# Mutating a nanobody against Immunity protein 8

The target is Immunity protein 8 from Bacteroidota, and the sequence used here may be a single domain of it.

Target sequence: MIPEIFKQDTNLDILVFGFDVNVNYVYNWPSKRIDEKEPTVVHLEFRSDSQIIPGTGYRSHFLFSAFLTRCGYGSIQELAVALGEHLAIENGYEPPQAEQQLSLF

Starting nanobody: QVQLVESGGGLVQPGGSLRLSCAASGFTFSYFDMGWYRQAPGKQRELVARFFSNGRTYYADSVKGRFTISGDNAKNTVYLQMNSLKPEDTAVYYCNALGPNPDNPFGNLEYWGQGTQVTVSS

This is the structural model for those sequences.
């Protein structure tokens, strides 16, 4: 059900709206589950010195792994970029390109 | 019902020590990152330390070497040992829990305690 490409631990350097972001991805968090009935959780740690992650430059993100069965991403990198963009927008980042072109017309 | 209850704050002289506790209830503790934030009057709340469920830790540069975060999964409690306290550490300290949102994979559930005052005065 969950694609095998997501069933690994890895560290990535990605671009979120053009800013460098480091991501640590852990598939089965915590790795020592207490109860098999508990859902598997994915943990991502986003780190950047840029404005894309305001405050300390660090953001933790958790998701239940069941969502990976239908997420439509072909890689951990694609997933991480999508989550990073969502987090940036949620924290008030406004992507510049579309607004700038609209204002010229 | 989710609760985070901080304790252990108080008044201490510079160079002194305090140990903060945060007792958690109402969620699956093993799936959450725990942390301590602080807020001085007129300032934004800032991250002090995090305790990840795998036992890894993170510290802000301003507290490295002086503060230690630890957890006790059996008691659903996270601790912040604060040594070599400075007047600049004066703030309300908040416990924080961050974990998965069952309804939104792009969102997290985030919980905050009511805060405990730490005052470091000469």
């Amino acid at each position: 059900m969950i694609p095998e490409i997501f069933k690994q631990d890895t560290n990535l350097d990605i671009l979120v709206f053009g800013f460098d972001v480091n991501v640590n991805y852990v598939y089965n968090w915590p790795s020592k589950r207490i109860d098999e009935k508990e859902p598997t959780v994915v943990h991502l740690e986003f780190r950047s010195d840029s404005q894309i992650i305001p405050g300390t430059g660090y953001r933790s993100h958790f998701l239940f792994s069941a969502f990976l069965t239908r997420c439509g991403y072909g890689s951990i990198q694609e997933l991480a970029v999508a989550l990073g963009e969502h987090l940036a927008i949620e924290n008030g980042y406004e992507p510049p390109q579309a607004e700038q072109q609209l204002s010229l017309f | 019902q989710v609760q985070l209850v901080e304790s252990g704050g108080g008044l201490v002289q510079p160079g002194g020590s305090l140990r903060l506790s945060c007792a958690a209830s109402g969620f699956t503790f093993s799936y959450f990152d725990m942390g301590w934030y602080r807020q001085a009057p007129g300032k934004q709340r800032e991250l002090v330390a995090r305790f990840f469920s795998n036992g890894r830790t993170y510290y802000a540069d301003s507290v490295k070497g002086r503060f230690t975060i630890s957890g006790d999964n059996a008691k659903n409690t996270v601790y912040l040992q604060m040594n070599s306290l400075k007047p600049e550490d004066t703030a309300v300290y908040y416990c924080n829990a961050l974990g998965p949102n069952p309804d939104n994979p792009f969102g997290n559930l985030e919980y905050w305690g009511q805060g405990t005052q730490v005052t470091v005065s000469s």

The site spans exposed strands around the target's Ser60 to Phe64, a loop carrying Trp29, and helices bearing Phe67, Leu83 and His86. All structures and outcomes below are computed by a structural model and have not been verified by measurement.

Numbering is sequential along each chain, not an antibody scheme. Mutated residues belong to the nanobody, and the residues they contact belong to the target. Each trial is built on and compared with the running best, initially the starting nanobody.

## Trial 1: Ser53Gly + Leu98Asn

Ser53 in CDR2 hydrogen-bonds to and rests against Trp29, while Leu98 in CDR3 lies on Ser60. Predicted affinity increases greatly, making this the running best. Both new residues only brush the target, but binder Arg56 gains a salt bridge to Glu45, despite approaching the like-charged Arg47. Smaller side chains may let the loops settle better, though neither mutation can be credited alone.

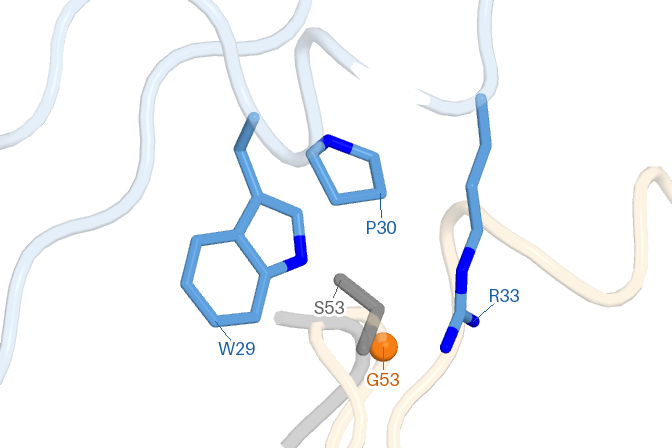
Ser53Gly beside target Trp29, Pro30 and Arg33, with the old side chain gray, the new one orange and target residues blue. These views use one predicted model apiece and draw its polar contacts as dashes; the discussion ignores those that don't recur across predictions.

## Trial 2: Ser30Gly + Arg50His + Asn98Asp + Phe106Ala

Ser30, Arg50 and Asn98 touch the target lightly, whereas Phe106 in CDR3 lies against helix residues Ala82, Leu83 and His86. The modelled interface deteriorates sharply. The first three positions lose steady contact, and Ala106 reaches only His86. Stripping a large hydrophobic ring from the helix is a plausible cause.

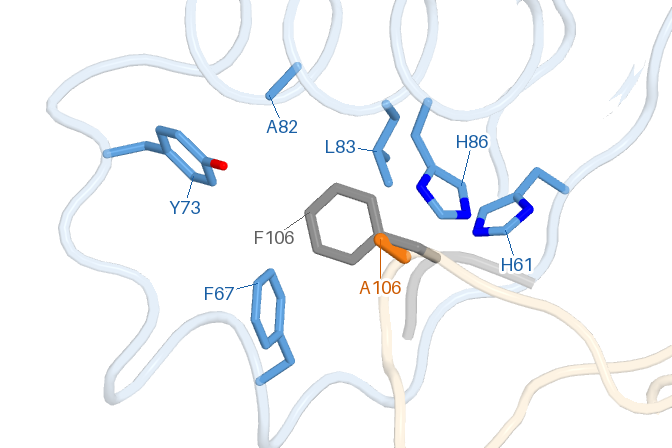
Phe106Ala with target Ala82, Leu83 and His86.

## Trial 3: Ser30Asp + Gly53Pro + Pro100Glu + Pro105Phe

Ser30 and Gly53 skim the Trp29 loop. In CDR3, Pro100 nestles among Val41, Phe62, Leu63 and Phe64, and Pro105 contacts Phe67 while its backbone bonds to His61. By the model, this variant is far less likely to bind. It docks differently, with Glu100 keeping only Phe64 and the backbone of binder Phe105 bonding to Arg70. A carboxylate probably suits the hydrophobic patch poorly.

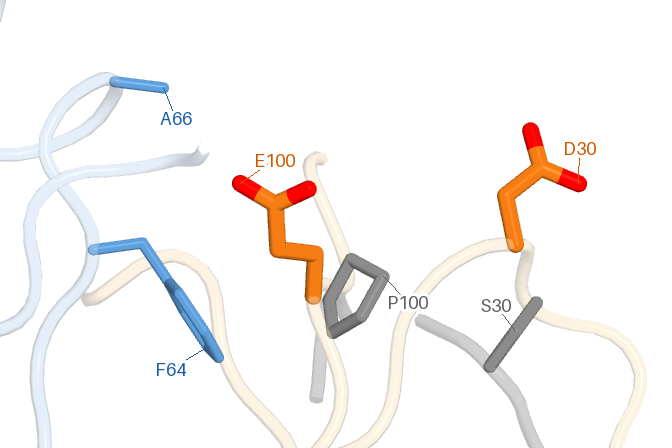
Pro100Glu and Ser30Asp with target Phe64 and Ala66, the old binder laid onto the new pose.

## Trial 4: Tyr31Ile + Phe52Gln + Gly99Leu + Asn108Ser

Tyr31 in CDR1 contacts Pro30, Ile34 and Val41 and bonds to the Pro39 backbone. Phe52 lies against Trp29 and Tyr58, Gly99 grazes Phe62, and Asn108 bonds to the backbone of Ser60 and Phe62. Predicted affinity decreases steeply. Ile31 finds hydrophobic partners and Gln52 bonds to His43 and Tyr58, but Leu99 has no steady contact. Ser108 loses both backbone bonds, perhaps because it is too short.

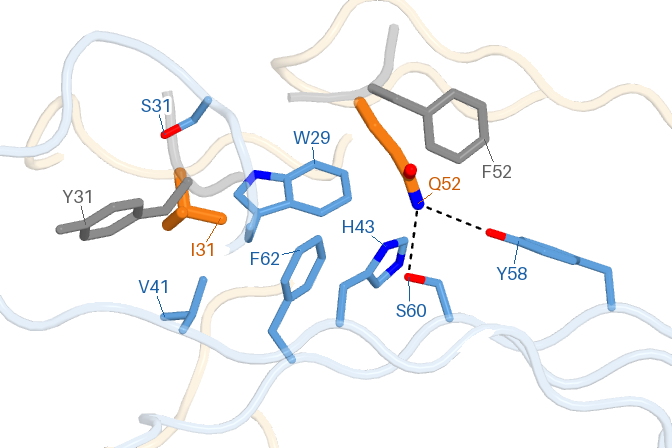
Tyr31Ile and Phe52Gln with target Trp29, Val41, His43, Tyr58 and Phe62.

## Trial 5: Tyr31His + Asn54Asp

Tyr31 holds the same contacts, and Asn54 in CDR2 leans on Trp29. Predicted affinity is essentially unchanged, and the running best stays. His31 keeps Val41 and rests on Pro39, while Asp54 only skims Trp29 and Pro30. Tyrosine's hydrogen bond appears dispensable.

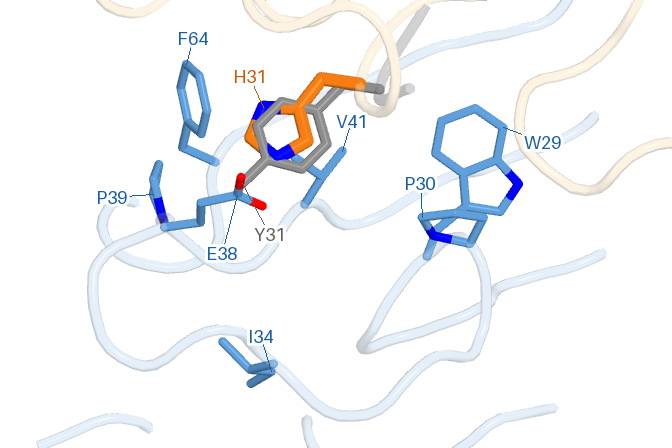
Tyr31His with target Pro30, Ile34, Pro39 and Val41.

## Trial 6: Gly53Ser + Asn54Pro

Gly53 grazes Trp29 and Pro30, and Asn54 contacts Trp29. The modelled interface deteriorates. The pose shifts, Ser53 does not recover its original bond, and Pro54 loses contact. Binder Asp33 also loses its bond to Ser60. Both mutations restrict the backbone, which may distort the CDR2 turn.

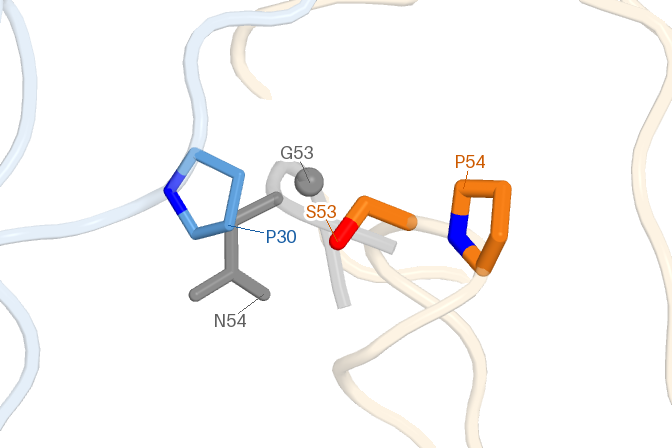
Gly53Ser and Asn54Pro with target Pro30, the old binder laid onto the new pose.

## Trial 7: Tyr31His + Asn54Asp + Tyr58Asn + Leu109Ala

The pair from trial 5 returns, joined by mutations at binder Tyr58 and Leu109, neither of which steadily touches the target. Predicted affinity increases, and all four carry forward in the new running best. His31 contacts Val41 and Asp54 contacts Trp29. Since that pair alone was neutral, the gain seems to need Tyr58Asn, Leu109Ala or both. Neither new residue makes steady contact, so the contacts do not explain it.

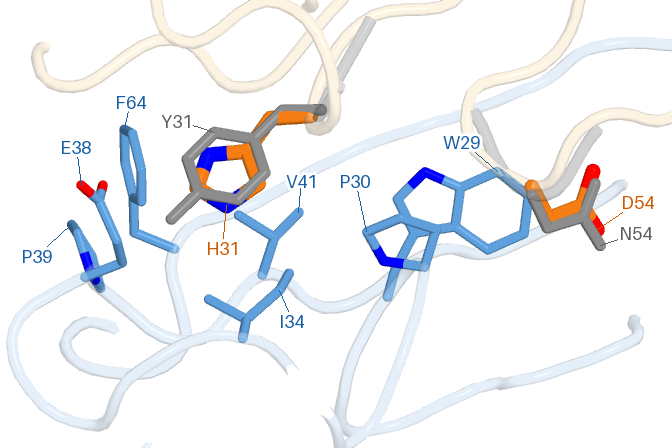
Tyr31His and Asn54Asp with target Trp29, Pro39 and Val41.

## Trial 8: Ser30Arg + Gly107Arg

Ser30 brushes Trp29 and Pro30, and Gly107 in CDR3 brushes His61 and Phe62. The modelled interface improves, and this becomes the running best. Arg30 stays peripheral, while Arg107 lies against the helix residue Glu90 and forms a salt bridge with it. That charge pairing is the likelier contributor, although it is not tested alone.

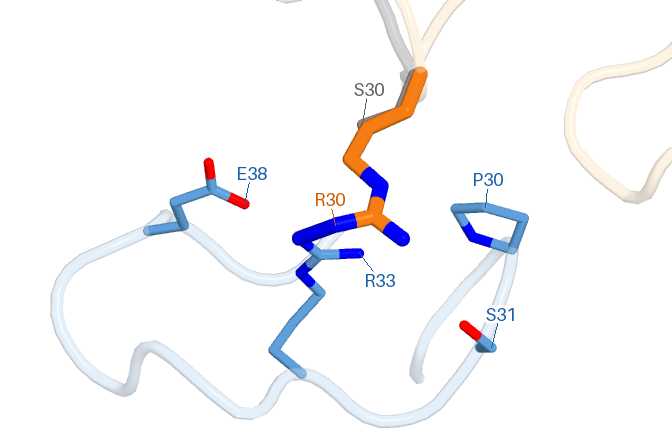
Ser30Arg with target Pro30, Ser31, Arg33 and Glu38.

## Trial 9: Pro102Tyr + Pro105Thr

Pro102 in CDR3 rests on Phe64, and Pro105 engages His61 and Phe67. Predicted affinity decreases markedly. Tyr102 keeps Phe64, but Thr105 loses the His61 bond. Binder Phe106 changes partners and Arg107 loses its salt bridge, suggesting that CDR3 has changed shape.

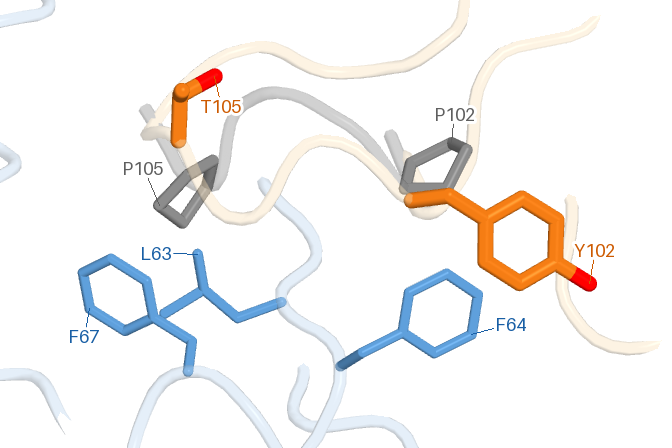
Pro102Tyr and Pro105Thr with target Leu63, Phe64 and Phe67.

## Trial 10: Arg30Ile + Arg50Phe + Gly53Asp + Asp54Ser

Arg30, Gly53 and Asp54 lightly touch the Trp29 loop, and Arg50 grazes Tyr58. The model finds binding much less likely. In a shifted pose, Ile30 reaches Phe64, Asp53 bonds to Trp29, and Ser54 bonds to Glu45 and Tyr58, while Phe50 has no steady partner. These gains apparently fail to offset the losses, including binder Arg56's salt bridge.

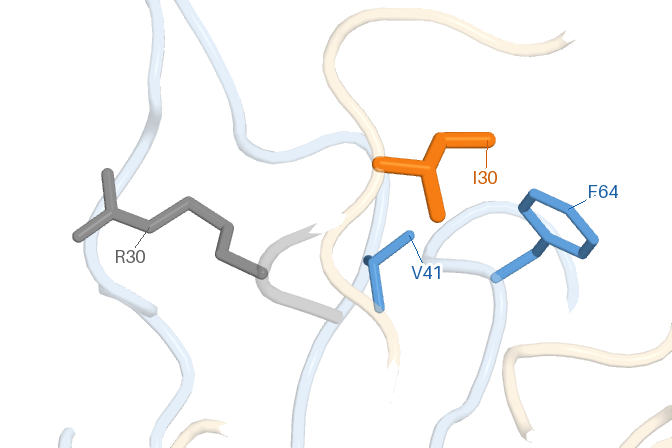
Arg30Ile with target Val41 and Phe64, the old binder laid onto the new pose.

## Trial 11: Asp33Asn + Asn108Ala

Asp33 in CDR1 bonds to Ser60 and contacts Phe62, and Asn108 bonds to the backbone of both. The modelled interface deteriorates severely. Asn33 preserves its contacts, but Ala108 has no amide and only skims the strand. The missing backbone bonds are the likelier cause, though the lost charge at 33 could matter too.

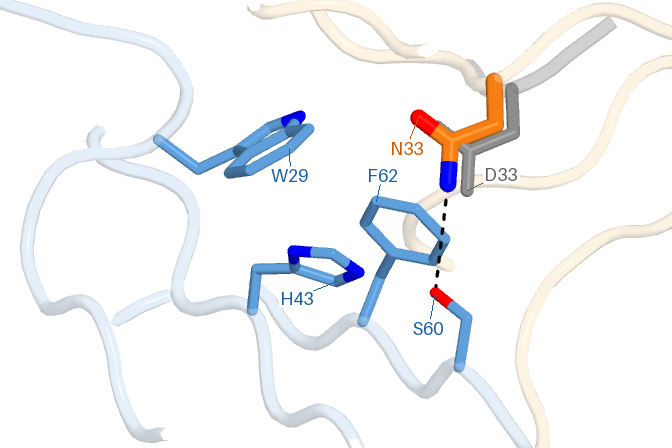
Asp33Asn with target Ser60 and Phe62.

## Trial 12: Pro100Tyr + Arg107Tyr

Pro100 occupies the hydrophobic patch, and Arg107 pairs with Glu90. Predicted affinity decreases substantially. The nanobody adopts another pose, with Tyr100 against the target's Ala66, Phe67 and Phe105, and Tyr107 hydrogen-bonded to Glu90. Tyrosine may be too bulky for proline's place, and it cannot replace arginine's charge.

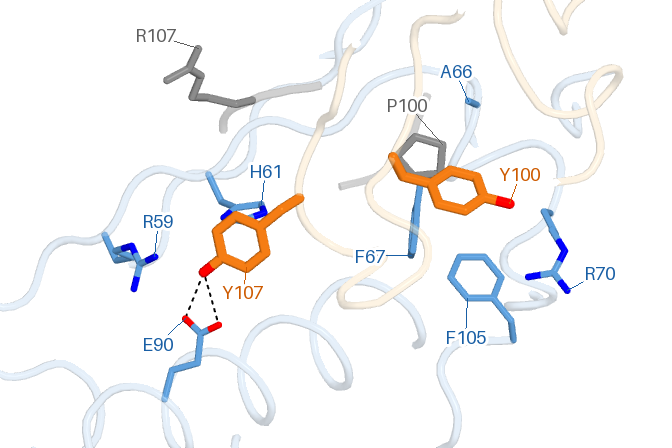
Pro100Tyr and Arg107Tyr with target His61, Ala66, Phe67, Glu90 and Phe105, the old binder laid onto the new pose.

## Trial 13: Arg30Lys + Phe52Val + Pro102Ala + Phe106Gly

Arg30 sits at the rim, Phe52 on Tyr58, Pro102 on Phe64, and Phe106 on Leu83 and His86. Binding becomes far less likely in the model. Lys30 gains a salt bridge to Glu36 but approaches the positive Arg33, and Ala102 keeps Phe64. Val52 loses contact, and Gly106 retains only a backbone bond to His86. Removing two aromatic rings probably costs much of the packing.

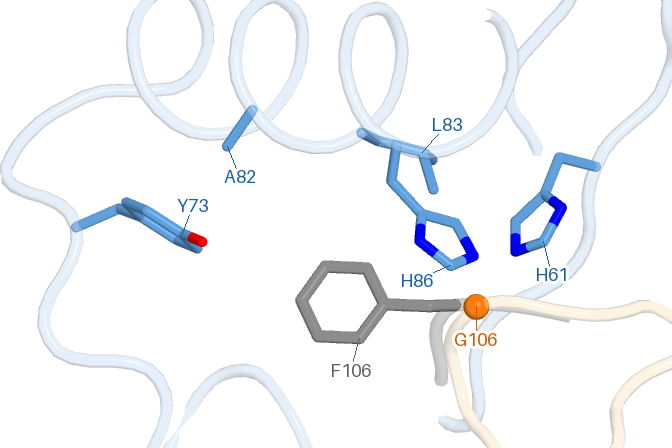
Phe106Gly with target Leu83 and His86.

## Trial 14: Phe52Lys + Pro105Gly

Phe52 lies on Tyr58, while Pro105 contacts Phe67 and bonds to His61. The modelled interface holds roughly level, leaving the running best in place. Lys52 hydrogen-bonds to Tyr58, Gly105 keeps the His61 bond, and binder Phe106 picks up Phe67. These substitute contacts may make up for those lost.

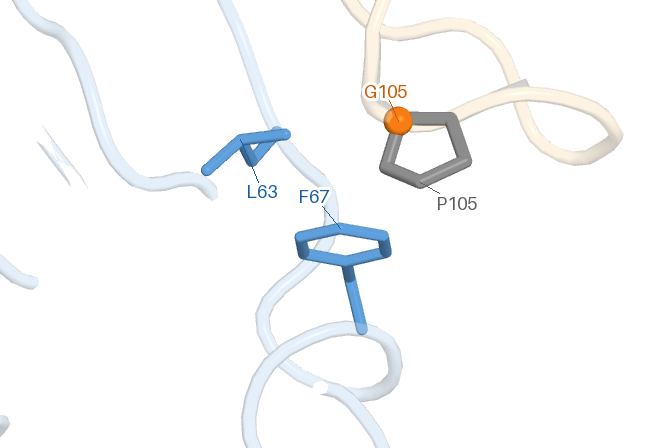
Pro105Gly with target Leu63 and Phe67.

## Trial 15: Asp33Glu + Arg50Gly + Pro102Val + Asn108Leu

Asp33 and Asn108 hydrogen-bond to the Ser60 strand, Arg50 grazes Tyr58, and Pro102 contacts Phe64. There is a large decrease in predicted affinity. Val102 keeps Phe64, but Glu33 loses its bond and Gly50 has no steady contact. Leu108 lies against His61 and Phe62 without bonding, suggesting that packing cannot replace polar anchoring here.

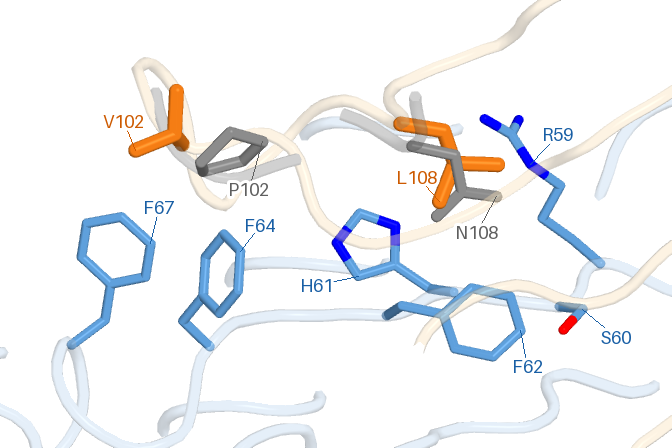
Asn108Leu and Pro102Val with target Ser60, His61, Phe62 and Phe64.

## Trial 16: Gly53Asn + Pro102Asn

Gly53 skims Trp29 and Pro30, and Pro102 rests on Phe64. The modelled interface deteriorates greatly. Yet Asn53 gains a bond to Trp29 and Asn102 keeps Phe64, so the contacts do not explain the result. Glycine's freedom or proline's rigidity may matter for loop shape.

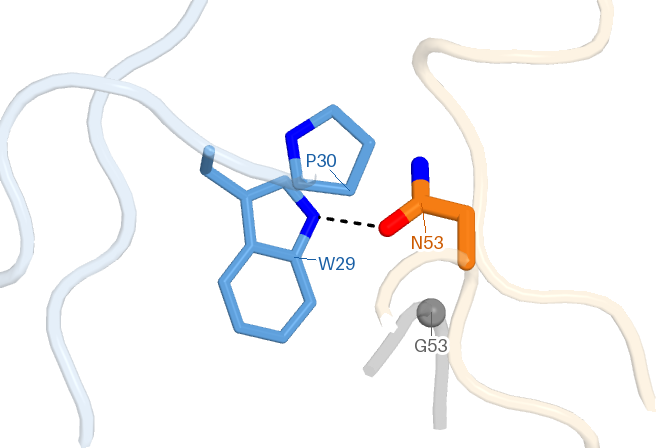
Gly53Asn with target Trp29 and Pro30.

## Trial 17: Phe52Ser + Asn101Ile

Phe52 contacts Tyr58, and Asn101 in CDR3 brushes Phe64 and Phe67. By the model, the variant is much less likely to bind. Ser52 loses Tyr58, Ile101 only grazes Phe64, and binder Arg107 no longer rests against Glu90. Serine may lack the reach of phenylalanine or lysine, though Ile101 could also disturb CDR3.

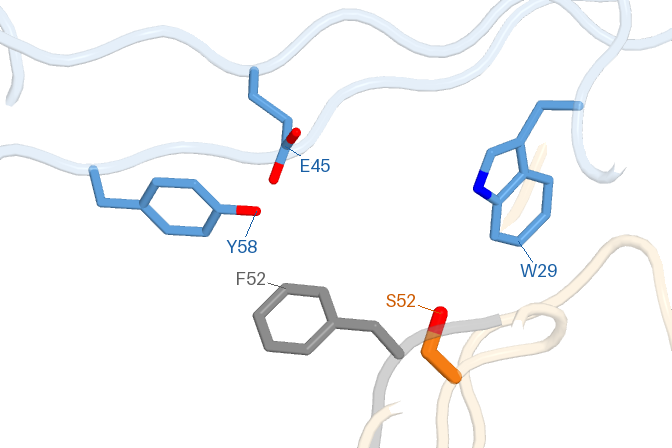
Phe52Ser with target Trp29, Glu45 and Tyr58.

## The overall best

The trial 8 design is the overall best, with a confidently modelled interface and far higher predicted affinity than the start. It carries Ser30Arg + Tyr31His + Ser53Gly + Asn54Asp + Tyr58Asn + Leu98Asn + Gly107Arg + Leu109Ala.

Final nanobody: QVQLVESGGGLVQPGGSLRLSCAASGFTFRHFDMGWYRQAPGKQRELVARFFGDGRTNYADSVKGRFTISGDNAKNTVYLQMNSLKPEDTAVYYCNANGPNPDNPFRNAEYWGQGTQVTVSS

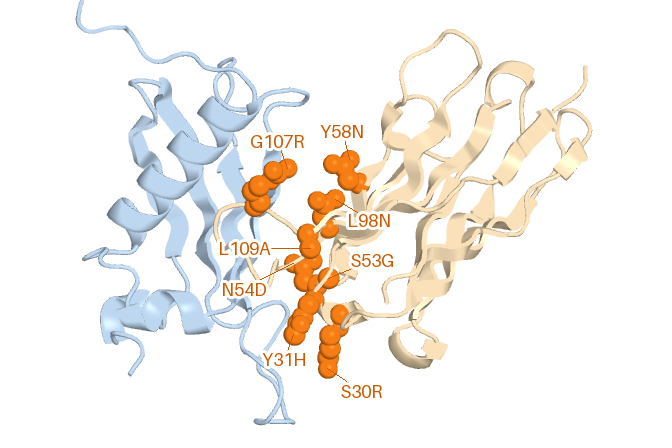
The final complex, with the target pale blue, the binder pale orange and side chains that differ from the start as orange spheres.

## What this target wants

Because mutations come in groups, these preferences are inferences. The predictions favor a CDR3 with compact prolines at 100 and 102 against the target's patch around Phe64, and a large hydrophobic ring at 106 against Leu83 and His86. They also favor Arg107 opposite Glu90 and an asparagine at 108 that bonds to the exposed strand backbone. Position 105 appears to accept proline or glycine, both of which keep the His61 bond.

Outside CDR3, the favored binder keeps Asp33 bonded to Ser60, Arg56 paired with Glu45, histidine or tyrosine at 31 against Val41, and glycine at 53. Position 52 suits phenylalanine, or possibly lysine, reaching the target's Tyr58.

The predictions argue against charge or bulk at 100, replacing Pro102, shrinking Phe106, removing the Asn108 amide, or giving up Gly53 for a hydrogen bond to Trp29.